# Shaping a minibinder for a bacterial SRPBCC domain protein

Target, a bacterial SRPBCC domain-containing protein: MPTSSATASTTAETAFHITRTIDAPRDLVWQTFTELDHLLRWWGPKGSALMSDSFDLRPGGRFHYRMRLPDGTIMWGLFSYHELQEPDRIAFTSSFADEEGNVVRAPFSDKWPLTVLNVWTFSEQDGHTRLEMVGRPHKATAEEQDQFRSMHDSMRLGFGGTFDQWDAYLKGMTN

Starting binder, a helical minibinder of 74 residues: SKLKEVAKIFENMLKEESPEAAEAFKKLLESGGSPEAKKELEELIIKAGVGFPIELYYAKKVVRLLKEEKKKNQ

Modelled complex:
Amino acid sequence: MPTSSATASTTAETAFHITRTIDAPRDLVWQTFTELDHLLRWWGPKGSALMSDSFDLRPGGRFHYRMRLPDGTIMWGLFSYHELQEPDRIAFTSSFADEEGNVVRAPFSDKWPLTVLNVWTFSEQDGHTRLEMVGRPHKATAEEQDQFRSMHDSMRLGFGGTFDQWDAYLKGMTN
Amino acid sequence: SKLKEVAKIFENMLKEESPEAAEAFKKLLESGGSPEAKKELEELIIKAGVGFPIELYYAKKVVRLLKEEKKKNQ
């Protein structure tokens, strides 16, 4: 049982960590994160409708997407892919974007890091998948790192909701 | 109005997640968007966590709309 993770998280650790056990085989979990038609069905905050503006899954490729909010507002997001090691590991930066796919600051705060480096790792565990997700501010100022750290609990709850959508989508596929 | 429409959507979102955040939102509206009320609301949104980043965006949008309504009344 970890006994000092809170201290390490407070003093040196800006990185955001989640682990999740997904009740599906690793190849299927990988497929539903890496194929557009699947990804559009579950990715994003609860209550948003997701659409792709472009999708190019390769190192140097990008995923430019938009989310429609309940009041009709559109927010664009962008992944820039760096590494893909199917079915084990994917590394990409994420950011808010404009309609043209340019990186922009987060609409909710001028102190949110402009980009975040994400590494997702998938391992097989008795027919289930263990996901490890690590996010780090990329080239961020001290103030941006502080805000990112202050939001870890909020991000954990938010991603929990997104992962619940993933679980539901996967269950619908296997039934 | 645009303010009334957005405020209703946002209040409904907050009520489902945190009664404290919904009450702080009412205080934000009553204060005309004061910085102190905005900060109180944002802290409760972060504590509740579920609606990040959308709810922080809505808090910012409502304050902007409140300021726009004040300018029209001058």
């Amino acid at each position: 049982m970890p006994t000092s993770s809170a201290t390490a998280s407070t003093t040196a650790e800006t990185a955001f960590h989640i682990t999740r056990t997904i009740d599906a085989p690793r190849d299927l979990v990988w497929q539903t994160f890496t194929e557009l038609d699947h990804l559009l069905r579950w990715w994003g905050p609860k209550g948003s409708a997701l659409m792709s503006d472009s999708f190019d899954l390769r190192p140097g490729g990008r995923f430019h997407y938009r989310m429609r909010l309940p009041d009709g507002t559109i927010m664009w997001g962008l992944f820039s892919y760096h590494e893909l090691q199917e079915p084990d590991r994917i590394a990409f930066t994420s950011s808010f974007a404009d309609e043209e796919g340019n990186v922009v600051r987060a609409p909710f705060s001028d102190k949110w890091p402009l980009t975040v480096l994400n590494v997702w790792t998938f391992s097989e565990q008795d027919g289930h998948t263990r996901l490890e997700m690590v996010g780090r501010p990329h080239k961020a100022t001290a103030e941006e790192q502080d805000q990112f750290r202050s939001m870890h609990d909020s991000m954990r709850l938010g991603f929990g909701g997104t992962f619940d959508q993933w679980d539901a989508y996967l269950k619908g596929m296997t039934n | 109005s645009k303010l009334k429409e957005v405020a209703k959507i946002f209040e409904n979102m907050l009520k489902e997640e945190s009664p404290e955040a919904a009450e702080a939102f009412k205080k934000l509206l009553e204060s005309g968007g004061s910085p102190e009320a905005k900060k109180e609301l944002e802290e409760l949104i972060i504590k509740a966590g579920v609606g990040f980043p959308i709810e922080l965006y809505y808090a910012k949008k409502v304050v902007r709309l409140l300021k726009e309504e004040k300018k029209k009344n001058q």

The site on the target combines strand residues L69, T73, M75 and F96, loop residues P45, P70, D71, P107, F108 and W112, and a helical stretch that includes M151, S154, M155 and L157. The binder meets it mainly with helix 4, helped by helices 1 and 3.

All structures and binding effects described here are computed, not measured. Each variant is built on and compared with the parent, the best design up to that point. Replacements always refer to the binder.

## 1. Y57H/K61N

In binder helix 4, Y57 rests on target L69, T73, M75 and P107, while K61 forms a salt bridge with target D71 and a hydrogen bond with T73. Is the Y57H/K61N variant a stronger binder than the parent?

Prediction: No, far weaker, with no reliable bound structure. Histidine offers less nonpolar surface, and asparagine lacks lysine's charge and reach. Either loss could be responsible.

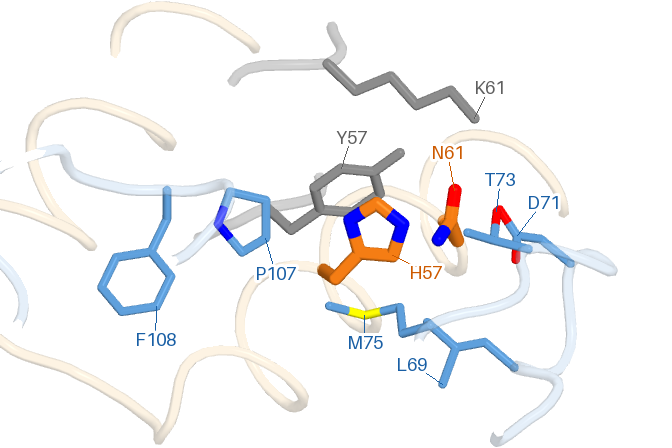
Y57H/K61N near target L69, D71, T73 and M75, with old side chains in gray, new ones in orange and target residues in blue. Only one of the repeated predictions is pictured each time, with dashes for its possible hydrogen bonds; the text goes by what most predictions agree on, which may be fewer bonds.

## 2. A48H/V50S

Binder A48, in helix 3, grazes target L157. V50, in the following loop, grazes L157 and G158. Should A48H/V50S be avoided?

Prediction: No, it boosts binding, and this variant becomes the parent. H48 remains marginal and S50 settles against target L157, although binder I46 loses its backbone hydrogen bond to target S154. A small polar residue may suit this loop, but the contacts do not clearly explain the gain.

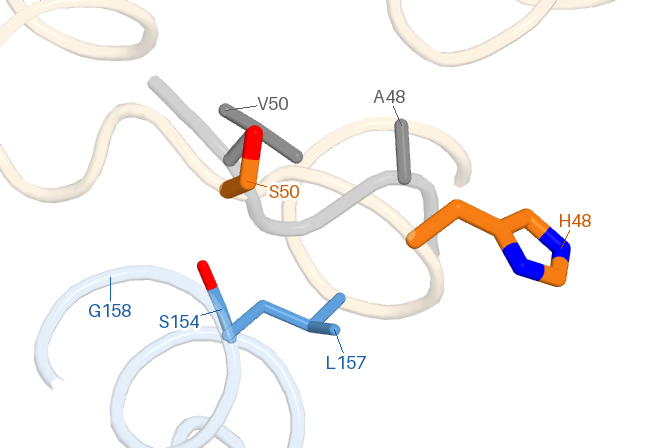
A48H/V50S beside target S154, L157 and G158.

## 3. S50H/F52L

Binder S50 lies against target L157, and F52 in helix 4 nestles among target F108, W112, M151, S154 and M155. How would binding shift if the binder took on S50H/F52L?

Prediction: It would likely weaken. H50 keeps the L157 contact, but L52 reaches only M151 and S154. Leucine is probably too small to fill a pocket where a phenyl ring meets aromatic and methionine side chains, though H50 may share the blame.

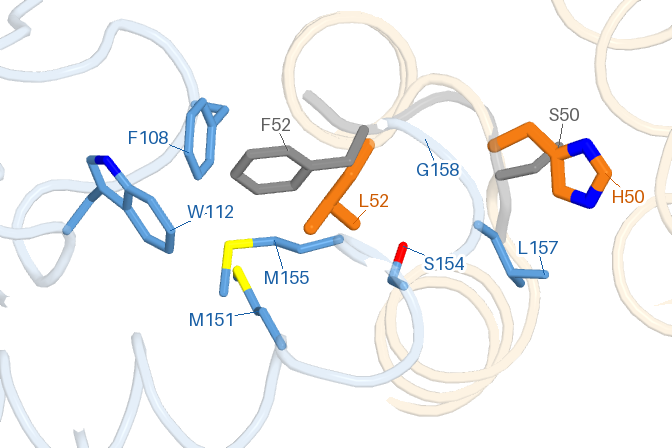
S50H/F52L with target F108, W112, M151, M155 and L157.

## 4. I46R/G49D

Binder I46, in helix 3, leans on target M151, and the backbone of loop residue G49 hydrogen-bonds to target S154. Is binding lower or higher after I46R/G49D?

Prediction: Much lower, and the binder finds no dependable placement. Arginine brings a charge to a nonpolar contact, while aspartate may strain a turn that glycine makes easily.

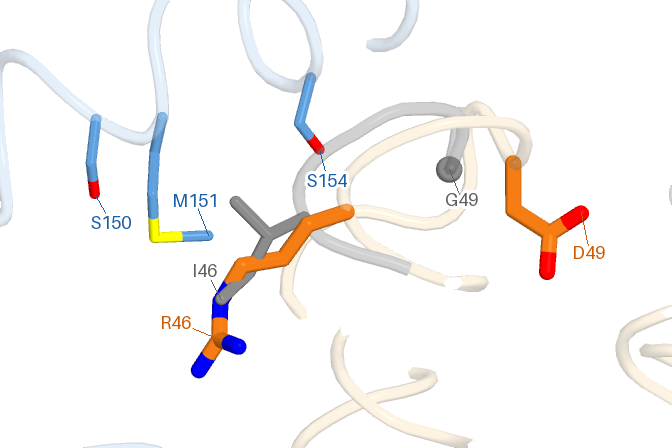
I46R/G49D near target S150, M151 and S154.

## 5. I9Y/K60M

Binder I9, in helix 1, sits against target P70 and D71. K60, in helix 4, lies along target F108 and hydrogen-bonds to the backbone of P107. What is the effect of I9Y/K60M on binding?

Prediction: Strongly unfavourable, leaving the bound arrangement uncertain. Methionine cannot supply lysine's hydrogen bond, and tyrosine may crowd the target's P70 loop.

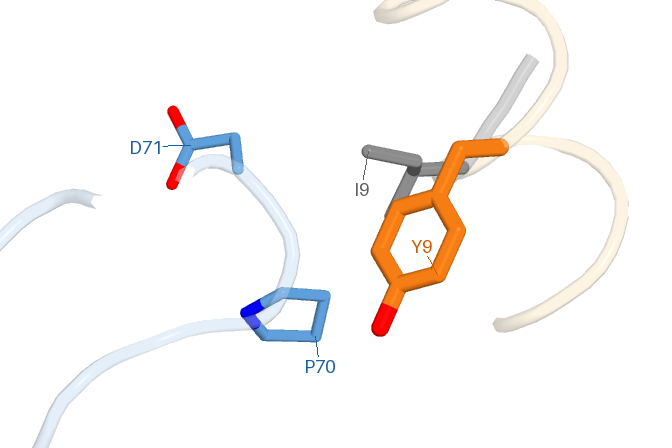
I9Y beside target P70 and D71, with variant and parent superimposed.

## 6. K2E/K39E

Binder K2, in helix 1, only brushes target D71, and K39 in helix 3 has no lasting target contact. Is the K2E/K39E variant a stronger binder than the parent?

Prediction: No, about equivalent, so the parent stays. Neither glutamate engages the target consistently. These positions appear remote enough from the interface to tolerate reversed charges.

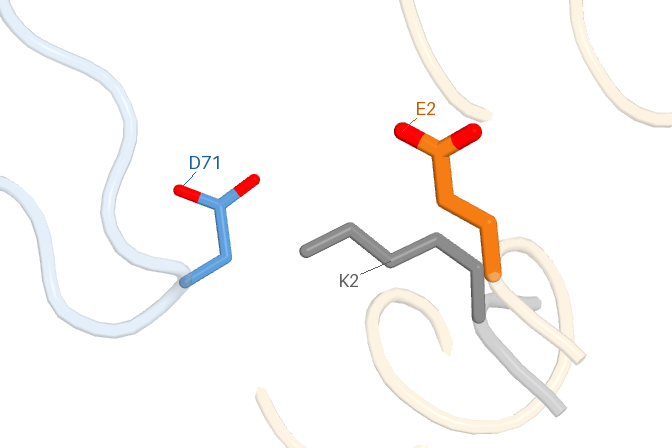
K2E and target D71.

## 7. I45K/L56K

Binder I45, in helix 3, lightly touches target S154, while L56 in helix 4 presses on target F108 and M151. Should I45K/L56K be avoided?

Prediction: Yes, binding drops sharply, and no convincing complex emerges. Lysine at 56 would put a charge against nonpolar target residues, a likely penalty. Losing I45 could also disturb the binder's own packing.

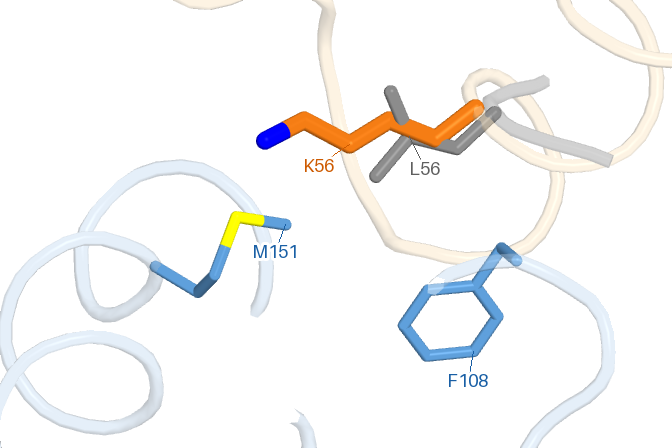
L56K next to target F108 and M151.

## 8. E30K/Y57F

Binder E30, in helix 2, makes no regular contact with the target. Y57 covers target L69, T73, M75 and P107. How would binding shift with E30K/Y57F?

Prediction: It would probably strengthen, and both replacements are carried forward. F57 keeps the same partners, K30 stays clear of the interface, and binder V6 now meets target D71. The mostly nonpolar patch seems not to need tyrosine's hydroxyl, but the gain cannot be assigned to either replacement alone.

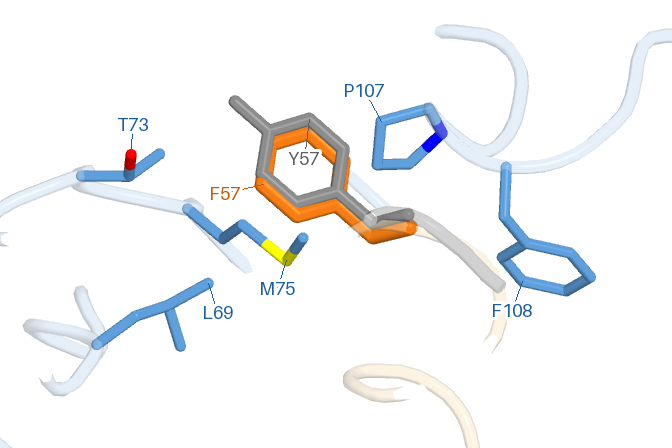
Y57F among target L69, T73, M75 and P107.

## 9. F52M/K61S

Binder F52 fills the pocket lined by target F108, W112, M151 and M155, and K61 pairs with target D71 and T73. Is binding lower or higher after F52M/K61S?

Prediction: Far lower, and the binder docks differently. M52 only skims target P45, G158 and T162, while S61 ends up against F108. Removing the ring and the salt bridge together probably leaves too little to hold helix 4 in its original position.

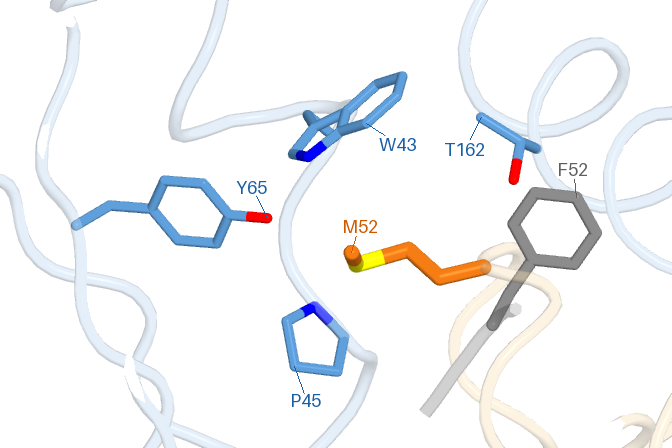
F52M with target W43, P45, Y65 and T162, the two binders superimposed.

## 10. G51N/A59V

Neither binder G51, in the loop before helix 4, nor A59, within that helix, has a steady target partner. What is the effect of G51N/A59V on binding?

Prediction: Favourable. Binding improves, making this the new parent. N51 just reaches target P45, and V59 still makes no lasting contact. The backbones of binder I45 and I46 gain hydrogen bonds to target S154, while binder V6 leaves target D71 and binder P53 leaves target F96. The benefit may be indirect, with a firmer loop or tighter core seating helix 3 better.

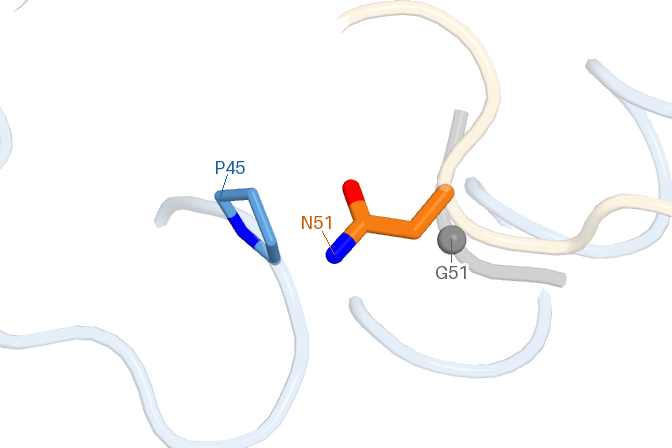
G51N beside target P45.

## 11. I45F/Y58E

Binder I45 hydrogen-bonds through its backbone to target S154. Y58, in helix 4, lies on target L69 and D71 and hydrogen-bonds to both the side chain and backbone of D71. Is the I45F/Y58E variant a stronger binder than the parent?

Prediction: No, much weaker, without a trustworthy docked structure. Glutamate removes the ring and sets a negative charge beside D71, where repulsion is likely. The bulkier F45 may add to the damage.

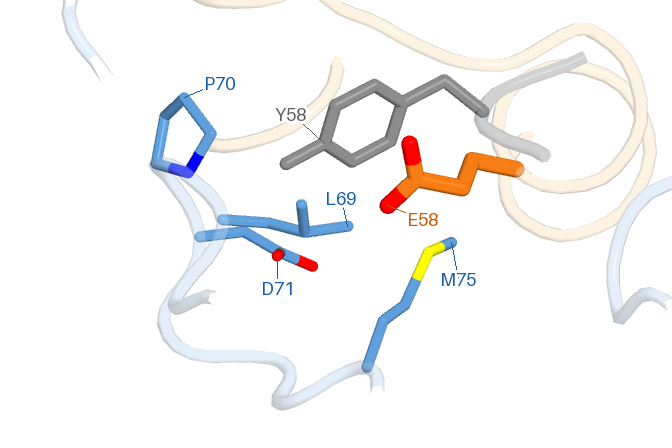
Y58E near target L69, P70, D71 and M75, with variant and parent superimposed.

## 12. K47T/I54S

Binder K47, in helix 3, grazes target D153 and S154. I54, in helix 4, contacts target P45 and L69. Should K47T/I54S be avoided?

Prediction: Yes, binding drops. T47 brushes target D153 and L157, S54 retains only L69, and binder I45 and I46 lose their hydrogen bonds to target S154. Serine probably covers this nonpolar spot poorly, and T47 removes a positive charge near D153.

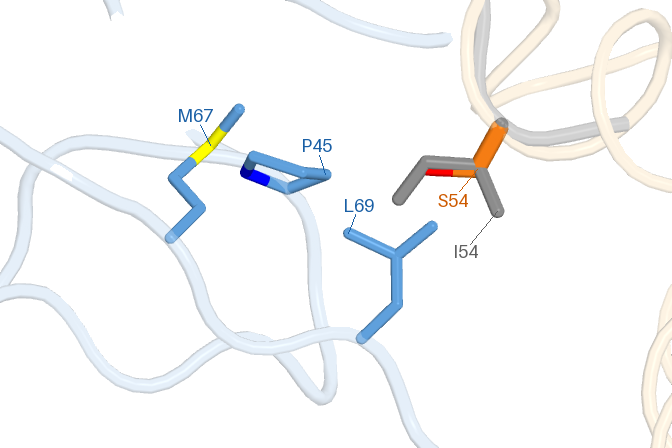
I54S with target P45, M67 and L69.

## 13. I54L/F57W

Binder I54 spans target P45 and L69, and F57 lies over target L69, T73, M75 and P107. How would binding shift with I54L/F57W?

Prediction: It would likely weaken. Both positions keep their partners, and W57 even adds target F108, so lost contacts do not explain the result. The larger ring or leucine's different branching may fit less comfortably.

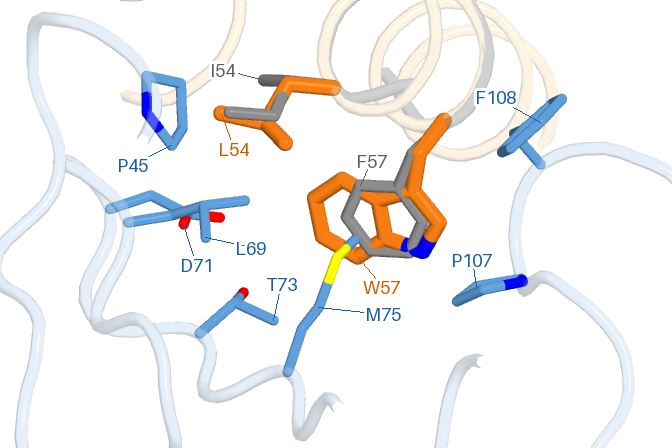
I54L/F57W among target P45, L69, M75, P107 and F108.

## 14. I9V/L56Q

Binder I9 touches target P70 and D71, and L56 now rests on target F108. Is binding lower or higher after I9V/L56Q?

Prediction: Considerably lower. V9 keeps only P70, while Q56 stays on F108. Binder F52 loses target W112, and binder I45 and I46 lose their hydrogen bonds to target S154. A shorter side chain at 9, a polar one at 56, or both seem to loosen the wider interface.

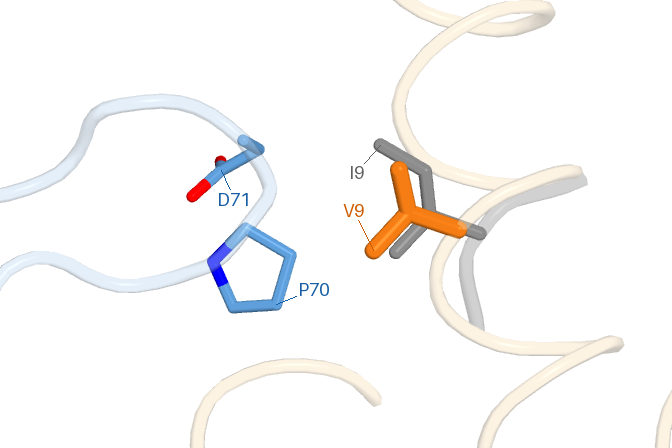
I9V beside target P70 and D71.

## 15. I54V/F57Y

The partners of binder I54 are target P45 and L69, and those of F57 are target L69, T73, M75 and P107. What is the effect of I54V/F57Y on binding?

Prediction: Neutral. Binding is essentially unaltered, and the parent is kept. V54 gives up P45 but holds L69, and Y57 makes the same contacts as phenylalanine. Unless the replacements offset each other, the P45 contact is dispensable and either ring serves at 57, which cautions against crediting Y57F alone in variant 8.

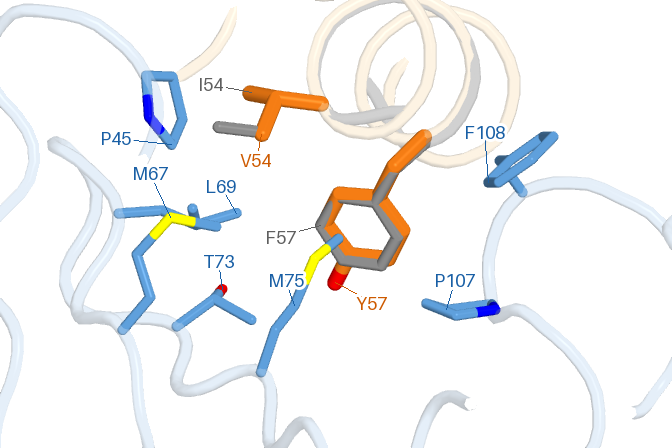
I54V/F57Y with target P45, L69, T73, M75 and P107.

## The best design and what the target wants

The best design is variant 10, which differs from the start by E30K/A48H/V50S/G51N/Y57F/A59V. It is predicted to bind far better than the starting binder, with a confidently modelled interface.

Final sequence: SKLKEVAKIFENMLKEESPEAAEAFKKLLKSGGSPEAKKELEELIIKHGSNFPIELFYVKKVVRLLKEEKKKNQ

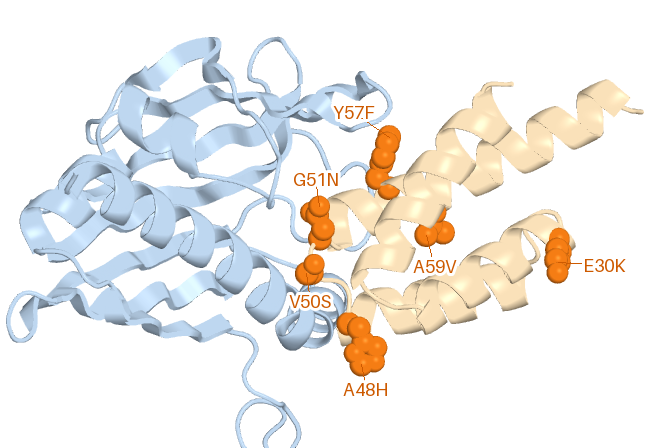
The final complex, with the target in pale blue, the binder in pale orange and side chains that differ from the start as orange spheres.

The predictions favour an interface carried by binder helix 4, although paired replacements make each position's role an inference. Position 52 suits phenylalanine, enclosed by target F108, W112, M151 and M155. Position 57 takes phenylalanine or tyrosine over target L69, M75 and P107. Position 54 suits a nonpolar, beta-branched residue, isoleucine or valine, against target L69, and position 56 suits leucine against target F108.

Polar contacts flank this core. The models favour keeping binder Y58 and K61 at target D71, and binder K60 at the backbone of target P107. Outside helix 4, they favour binder I9 against the target's P70 loop, binder I46 against target M151, and a shape that lets the backbone at binder positions 45, 46 and 49 hydrogen-bond to target S154. The predicted gains come with modest changes around these anchors, including S50 and N51 in the binder's loop.

The predictions argue against charged or polar side chains at binder positions 46 and 56, serine at 54, a nonaromatic residue at 52, histidine or tryptophan at 57, and an acid at 58 facing target D71. Extra contacts alone do not ensure better predicted binding.